Target, the IrrE N-terminal-like domain-containing protein from Xanthomonadales: MLTLSHLAFDDVATLLARYDLRLQRVDDGEPIPGSYWGDTEAGLIGSTVYARGDTPLHSLLHEAAHLIVLPPERRAQVHTDATDSIEEEDAVCVLQCLLGDAIPGASRERIFEDMDSWGYSFRLGSARAYVEQDAESSWQWLAERGLVRLPERVLAA

Starting binder, a 68-residue minibinder: MSIEEKIKELLKKYGVTELEPIGGSEYPTYKAFTKDAQVNVRMDEKGNAKVTIADYKERKIVKVKLEA

Backbone model:
Amino acid sequence: MLTLSHLAFDDVATLLARYDLRLQRVDDGEPIPGSYWGDTEAGLIGSTVYARGDTPLHSLLHEAAHLIVLPPERRAQVHTDATDSIEEEDAVCVLQCLLGDAIPGASRERIFEDMDSWGYSFRLGSARAYVEQDAESSWQWLAERGLVRLPERVLAA
Amino acid sequence: MSIEEKIKELLKKYGVTELEPIGGSEYPTYKAFTKDAQVNVRMDEKGNAKVTIADYKERKIVKVKLEA
């Protein structure tokens, strides 16, 4: 399981800054502000993602992706939970993997593995299979928002 | 009520009576996929259950923490 402590903080913060988001480090053993499930899972308040050194990168990127897909004007009202939309949640699960490629020491392939190890569940049995073989509507949803370029198999469908 | 009974009671209204274990996860995790719902149940180290339901009838995500 890759965590924030395995990475250069500034590299992760730089990725988030590309989307006008802030990364706030929380001291070891302290509750994470804005964390829905609590424990090690990342939190959201406004445009800020909160994470500890023991926060899994997949959790941090999942919450960051929720803010990234929101119009900036809606972020100011976010506390803990960004949405209850199935379409948005499904799209975020694609985006969080792709964001892994932009962090030195991480990759989308590592995020696939860590999501499966964490216990995410997908119809085809893995995060990789979801993103590469199933997530057509999620890819379209993200592309409509200018966040991804459609892969060839989704263009050909 | 046991944690297992709490999970069954919660999932009854979504028509889910059986859960499949997910292999290879760090904590015991279970899934169900029906035409009306997708369910994930992730146990924590204290035996609590983190339940996520994609409700296709109401078209929303429902999240519930059940304590042992």

The site is built largely from target loops. One stretch carries the aromatic Tyr36 and Trp37 and the acidic Asp39 and Glu41. Another places Ile86 among Asp84, Glu87 and Glu89, and a third runs from a helix end at Asp116 through Ser121 to Arg123. The binder meets them with four strands and adjoining loops.

All structures and changes in binding described here are computed, with none measured in the lab. Each variant is made from, and compared with, the best binder so far, called the parent sequence.

What does aspartate do in place of Phe33, which rests against the target's Ser121, Phe122 and Arg123 from strand 1?

Prediction: The mutation is expected to hurt. Asp33 makes no lasting contact with the target, which suggests that a short, charged side chain cannot replace the ring's packing.

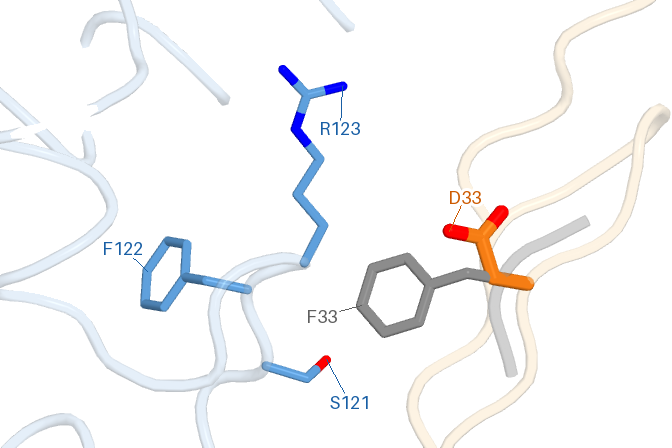
Aspartate in place of Phe33, with the old side chain gray, the new one orange, and target Ser121, Phe122 and Arg123 blue. In every panel, a dashed line is a polar contact in that particular model; the discussion ignores those that don't recur across predictions.

Arg59, on strand 4, forms a salt bridge with target Glu87. What happens with tyrosine in its place?

Prediction: Predicted binding is much weaker, and the binder has no reliable placement. The bulky ring may be poorly accommodated, but there are no contacts to establish the cause.

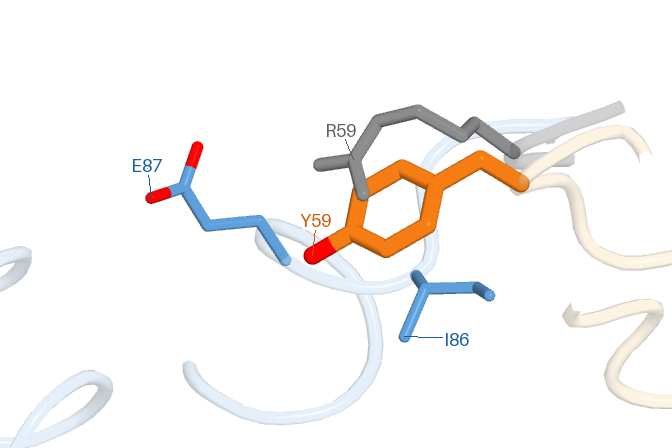
Tyrosine in place of Arg59, with target Ile86 and Glu87.

How does isoleucine fare in place of Phe33, the ring lying against target Ser121, Phe122 and Arg123?

Prediction: This variant is predicted to bind more weakly. Of those partners, Ile33 keeps only Arg123. Hydrophobicity alone seems insufficient, probably because a branched side chain covers less of the loop than a flat ring.

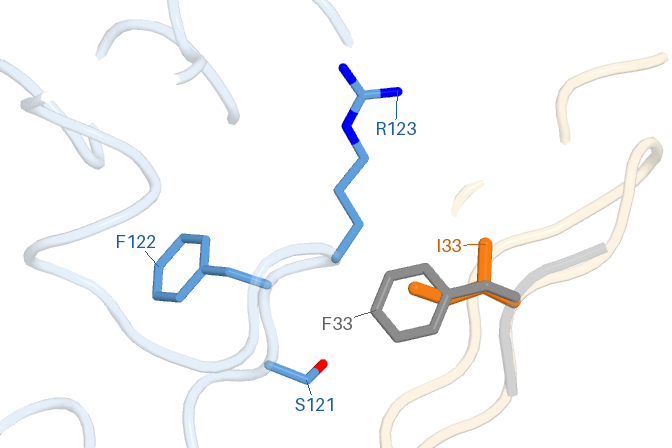
Isoleucine in place of Phe33, with target Ser121, Phe122 and Arg123.

On strand 2, Asn40 hydrogen-bonds to the target's Ser121 and Gly119 backbone. What if leucine takes its place?

Prediction: The mutation is predicted to be very harmful, leaving the binding arrangement uncertain. Leucine is similar in size, but its side chain cannot hydrogen-bond, so it likely leaves polar target groups unsatisfied.

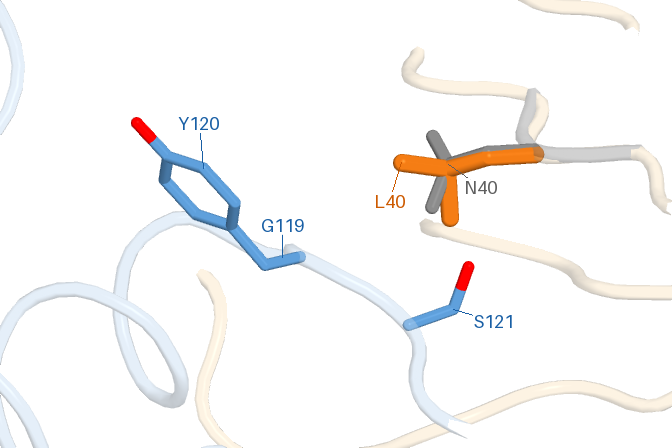
Leucine in place of Asn40, overlaid on the parent's pose, with target Gly119, Tyr120 and Ser121.

What about alanine in place of Pro21 together with serine in place of Glu26? Both are loop positions: Pro21 has no regular target partner, while Glu26 shares a backbone-to-backbone hydrogen bond with target Ser117.

Prediction: The pair is predicted to be harmless, with no clear gain, and is not kept. Ala21 stays out of contact, while Ser26 retains the backbone bond and adds another hydrogen bond to Ser117. Such a bond may be worth little more than the bond to water it replaces.

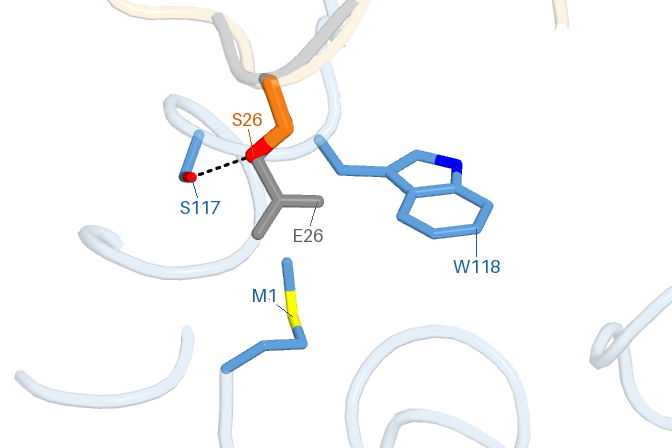
Serine in place of Glu26, with target Met1, Ser117 and Trp118.

Tyr27 sits in a binder loop without any persistent target contact. What does asparagine do in its place?

Prediction: Predicted binding is stronger, and this variant becomes the parent sequence. Asn27 does not engage the target either. Elsewhere, binder Arg42 trades a hydrogen bond to the target's Trp118 backbone for a salt bridge with Glu41. That swap also appeared in variants that brought no gain, so the contacts do not explain the result.

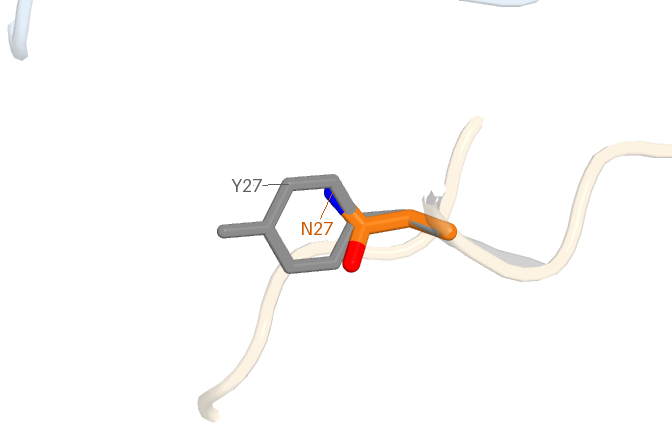
Asparagine in place of Tyr27, with no target residue near enough to draw.

In this parent sequence, Arg59 only brushes target Asp84 and Ile86. What follows from aspartate in its place?

Prediction: Predicted binding is about the same, so the parent sequence stands. Asp59 brushes the same residues, suggesting that this position does not need a positive charge.

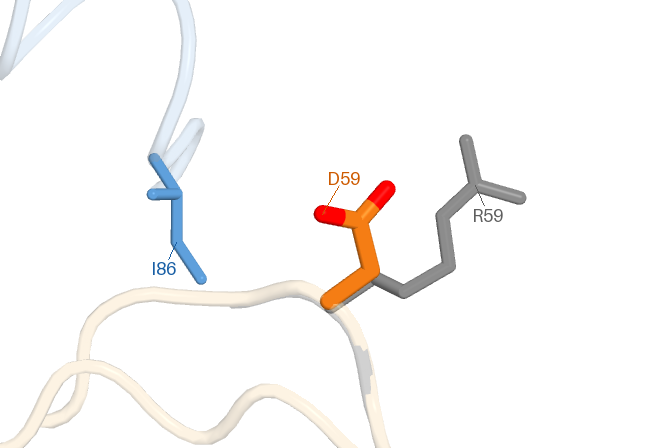
Aspartate in place of Arg59, with target Ile86.

What is the effect of glutamine in place of Glu26, whose backbone bonds to that of target Ser117?

Prediction: The mutation is expected to neither help nor hurt, and is set aside. The bond persists, as is reasonable for an interaction that makes no use of the side chain's charge.

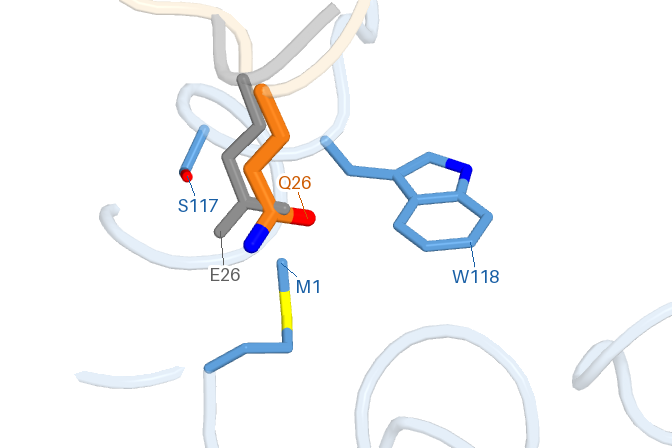
Glutamine in place of Glu26, with target Met1, Ser117 and Trp118.

Next door in the loop, Ser25 lightly touches target Asp116, Ser117 and Gly119. How does isoleucine do in its place?

Prediction: Little changes in predicted binding, and Ser25 stays. Ile25 also grazes target Trp118, but binder Glu26 loses its backbone bond to Ser117, and binder Ile22 its packing on Ser121. Small gains and losses may cancel.

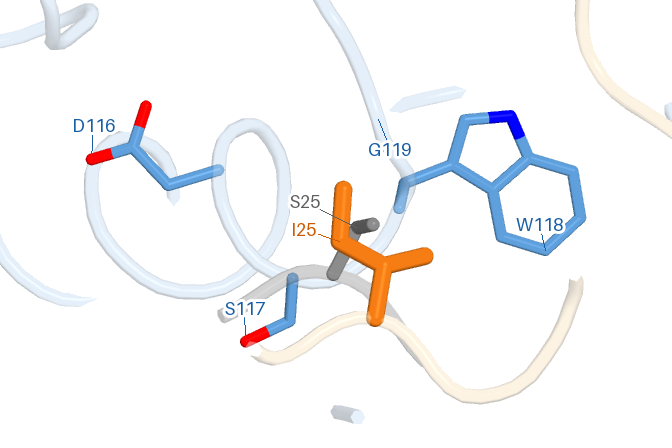
Isoleucine in place of Ser25, with target Asp116, Ser117, Trp118 and Gly119.

What comes of serine in place of Phe33 plus tyrosine in place of Arg42? Phe33 covers target Ser121 through Arg123, while Arg42, on strand 2, pairs with target Glu41 and leans on Trp118.

Prediction: Together they are expected to hurt badly, and no dependable pose emerges. Losing both ring packing and a salt bridge is a plausible cause, though the share of each mutation is unknown.

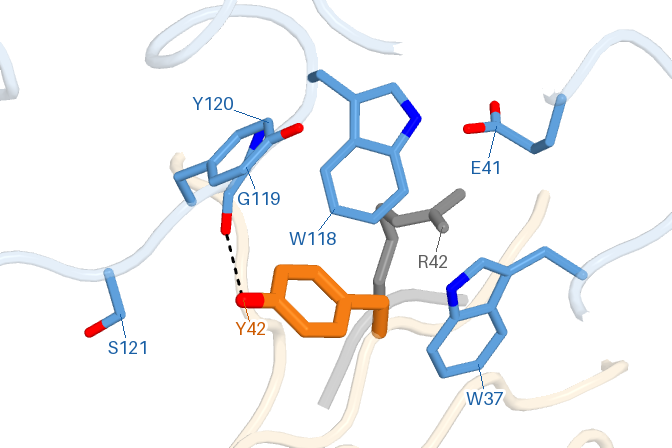
Tyrosine in place of Arg42, with target Trp37, Glu41 and Trp118 through Ser121.

Lys31, on strand 1, lies against target Ser121, and Arg59 skims target Asp84 and Ile86. What happens with histidine in place of Lys31 and glutamate in place of Arg59?

Prediction: The variant is predicted to bind more tightly, and both mutations enter the parent sequence. His31 keeps the packing on Ser121 and adds a hydrogen bond to it, while binder Ile22 shifts its contact from Ser121 to target Gly119. Glu59 remains peripheral. Histidine's compact, polar ring may suit the serine, but neither mutation is tested alone.

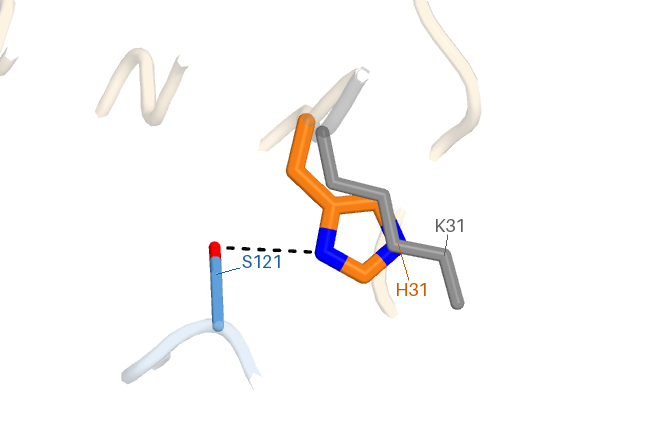
Histidine in place of Lys31, with target Ser121.

On strand 3, how do glutamate in place of Lys50 and glutamate in place of Asp55 fare? Lys50 rests on target Trp37 and forms salt bridges with Asp39 and Glu41, whereas Asp55 just reaches target Ile86.

Prediction: Predicted binding is far weaker, with no trustworthy placement of the binder. Repulsion between Glu50 and the target's acids is the likeliest explanation, although Glu55 may contribute.

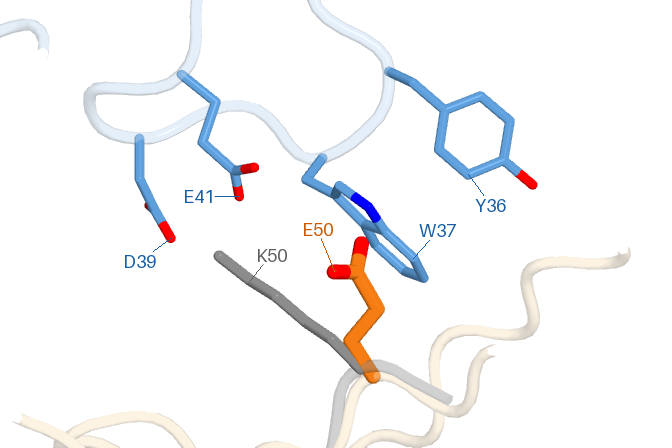
Glutamate in place of Lys50, overlaid on the parent's pose, with target Tyr36, Trp37, Asp39 and Glu41.

Lys63, on strand 4, lies along target Tyr36 and Trp37, and its backbone hydrogen-bonds to Tyr36. What if asparagine stands in its place?

Prediction: This is expected to hurt greatly, and the pose becomes uncertain. Asparagine probably lacks the long hydrocarbon stem that lysine lays against the rings.

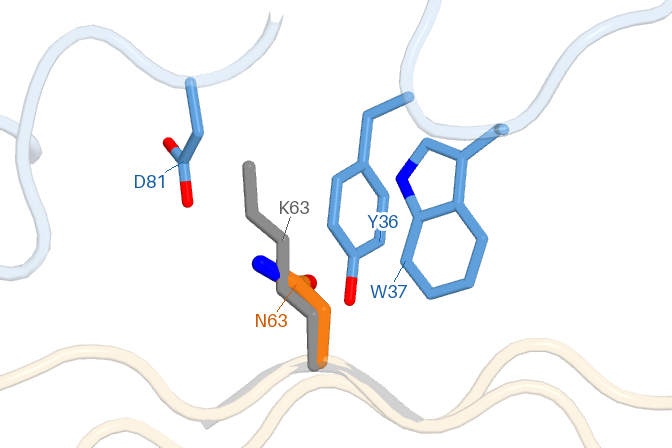
Asparagine in place of Lys63, overlaid on the parent's pose, with target Tyr36, Trp37 and Asp81.

What does threonine do in place of Ser25, which now grazes target Asp116 through Gly119?

Prediction: The mutation is predicted to be helpful and joins the parent sequence. Thr25 makes only glancing contact with target Asp116, Ser117 and Gly119. Binder Glu26 moves its packing from Ser117 to target Met1, and binder Ile22 no longer packs against Gly119. Threonine may steady the loop by adding a branch while keeping the hydroxyl that isoleucine lacks, but the contacts leave this open.

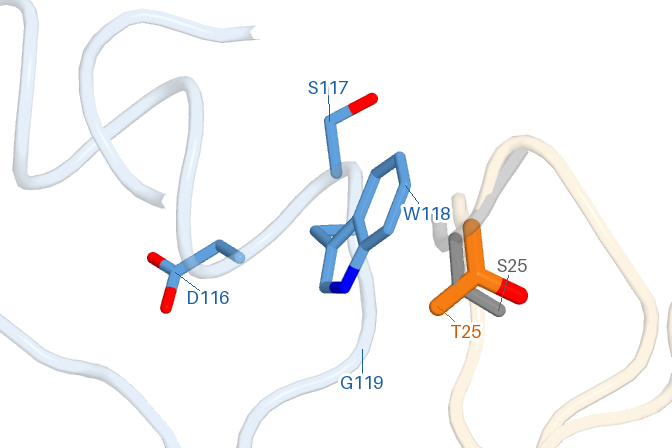
Threonine in place of Ser25, with target Asp116, Ser117, Trp118 and Gly119.

What results from histidine in place of Lys50 with leucine in place of Val51? Lys50 engages target Trp37, Asp39 and Glu41, and its strand neighbor Val51 only brushes Trp37.

Prediction: The variant is predicted to bind much more weakly. The binder shifts, and neither new residue holds a contact. Binder Arg42 also loses target Glu41, and binder Lys60 loses target Asp84. A shorter, mostly neutral histidine probably serves the acidic loop poorly, though leucine's effect cannot be separated.

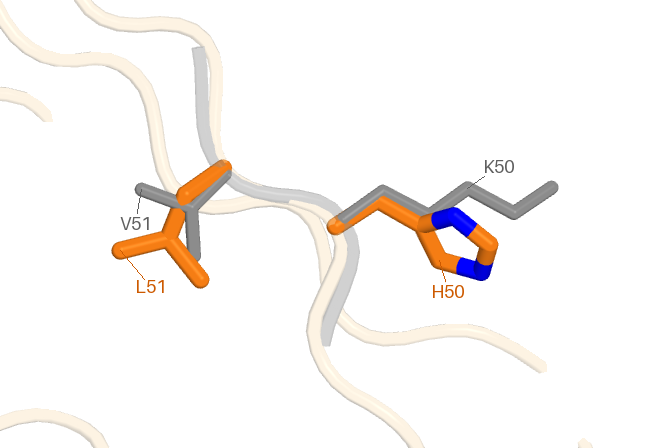
Histidine in place of Lys50 and leucine in place of Val51, with the parent overlaid on the new pose and no target residue near enough to draw.

How does valine fare in place of Lys63, the partner of target Tyr36 and Trp37?

Prediction: Valine is predicted to be very harmful, and the complex has no well-defined arrangement. With polar and nonpolar replacements both faring badly, lysine's reach, its charge or both appear to matter.

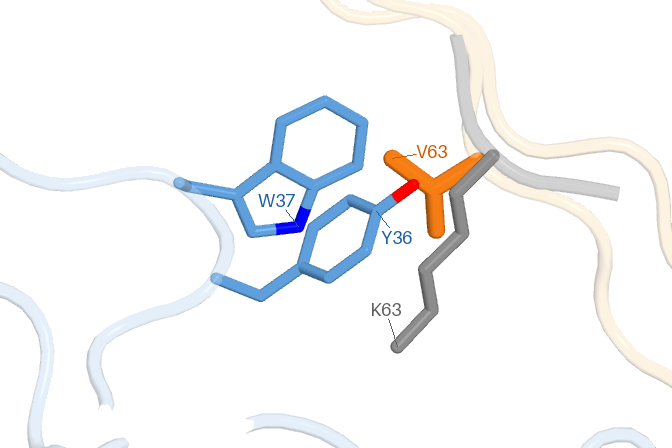
Valine in place of Lys63, overlaid on the parent's pose, with target Tyr36 and Trp37.

Glu26 now rests against target Met1 and still bonds to the Ser117 backbone. What about isoleucine in its place?

Prediction: Predicted binding is essentially unchanged, and Glu26 is retained. Ile26 keeps the backbone bond and packs against target Ser117 and Trp118 instead of Met1. This position seems largely indifferent to its side chain.

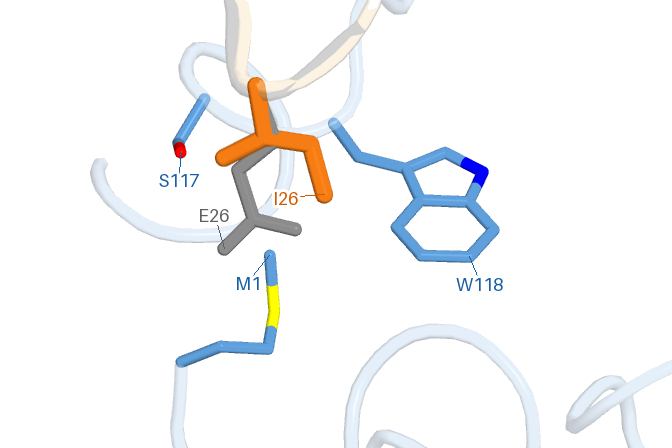
Isoleucine in place of Glu26, with target Met1, Ser117 and Trp118.

What happens with alanine in place of Arg42, which forms a salt bridge with target Glu41 and lies against Trp118?

Prediction: Much weaker binding is predicted. The binder adopts a different pose, in which Ala42 has no stable partner. A methyl group offers neither charge nor reach, so arginine likely helps orient the binder by linking separate stretches of the target.

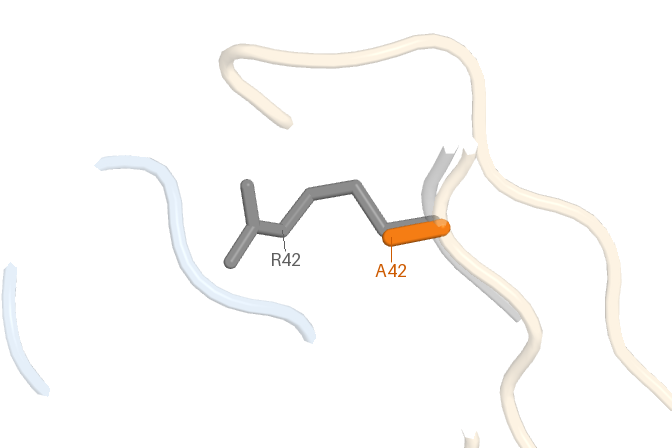
Alanine in place of Arg42, with the parent overlaid on the new pose and no target residue near enough to draw.

Lys65, on strand 4, makes only slight contact with target Trp37. What does glutamate do in its place?

Prediction: The mutation is expected to hurt severely. Glu65 holds no contact, binder Arg42 loses its salt bridge to target Glu41, and binder Phe33 comes off target Ser121. Reversing a charge near the acidic loop may disturb the interface even without direct contact.

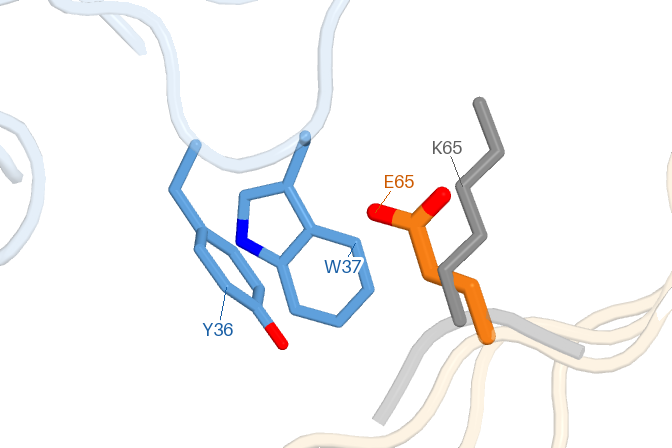
Glutamate in place of Lys65, with target Tyr36 and Trp37.

The best design overall has threonine in place of Ser25, asparagine in place of Tyr27, histidine in place of Lys31 and glutamate in place of Arg59. It is predicted to bind far more tightly than the starting binder, and its interface is modelled with confidence.

Final binder: MSIEEKIKELLKKYGVTELEPIGGTENPTYHAFTKDAQVNVRMDEKGNAKVTIADYKEEKIVKVKLEA

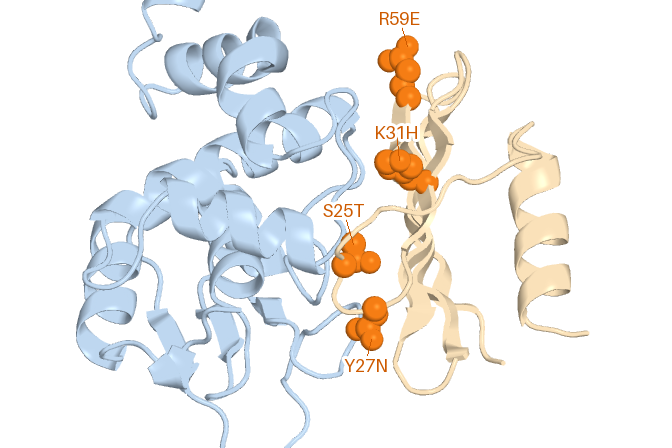
The final complex, with the target pale blue, the binder pale orange and the side chains that differ from the start as orange spheres.

Against this target, the predictions favor long, positively charged side chains facing the aromatic and acidic loop from Tyr36 to Glu41. Binder Arg42 and Lys50 combine salt bridges with tryptophan packing, Lys63 lies along the rings, and Lys65 appears to matter despite its light contact. Shortening these residues or making them acidic is disfavored.

Around target Ser121, the predictions favor a broad ring at binder position 33 and a hydrogen-bonding side chain at 40, with His31 and Gln38 supplying further bonds in the model. Aspartate or isoleucine at 33 and leucine at 40 are best avoided. Binder Ala54, Tyr56, Lys60 and Ile61 cover the target's Asp84 and Ile86 patch, though no variant tests them.

At the edges, binder position 26 accepts varied side chains, and position 59 accepts acids, while tyrosine there is disfavored in the starting binder. The predictions also favor small polar residues in the binder's loop, threonine at 25 and asparagine at 27, even though these make little or no contact with the target.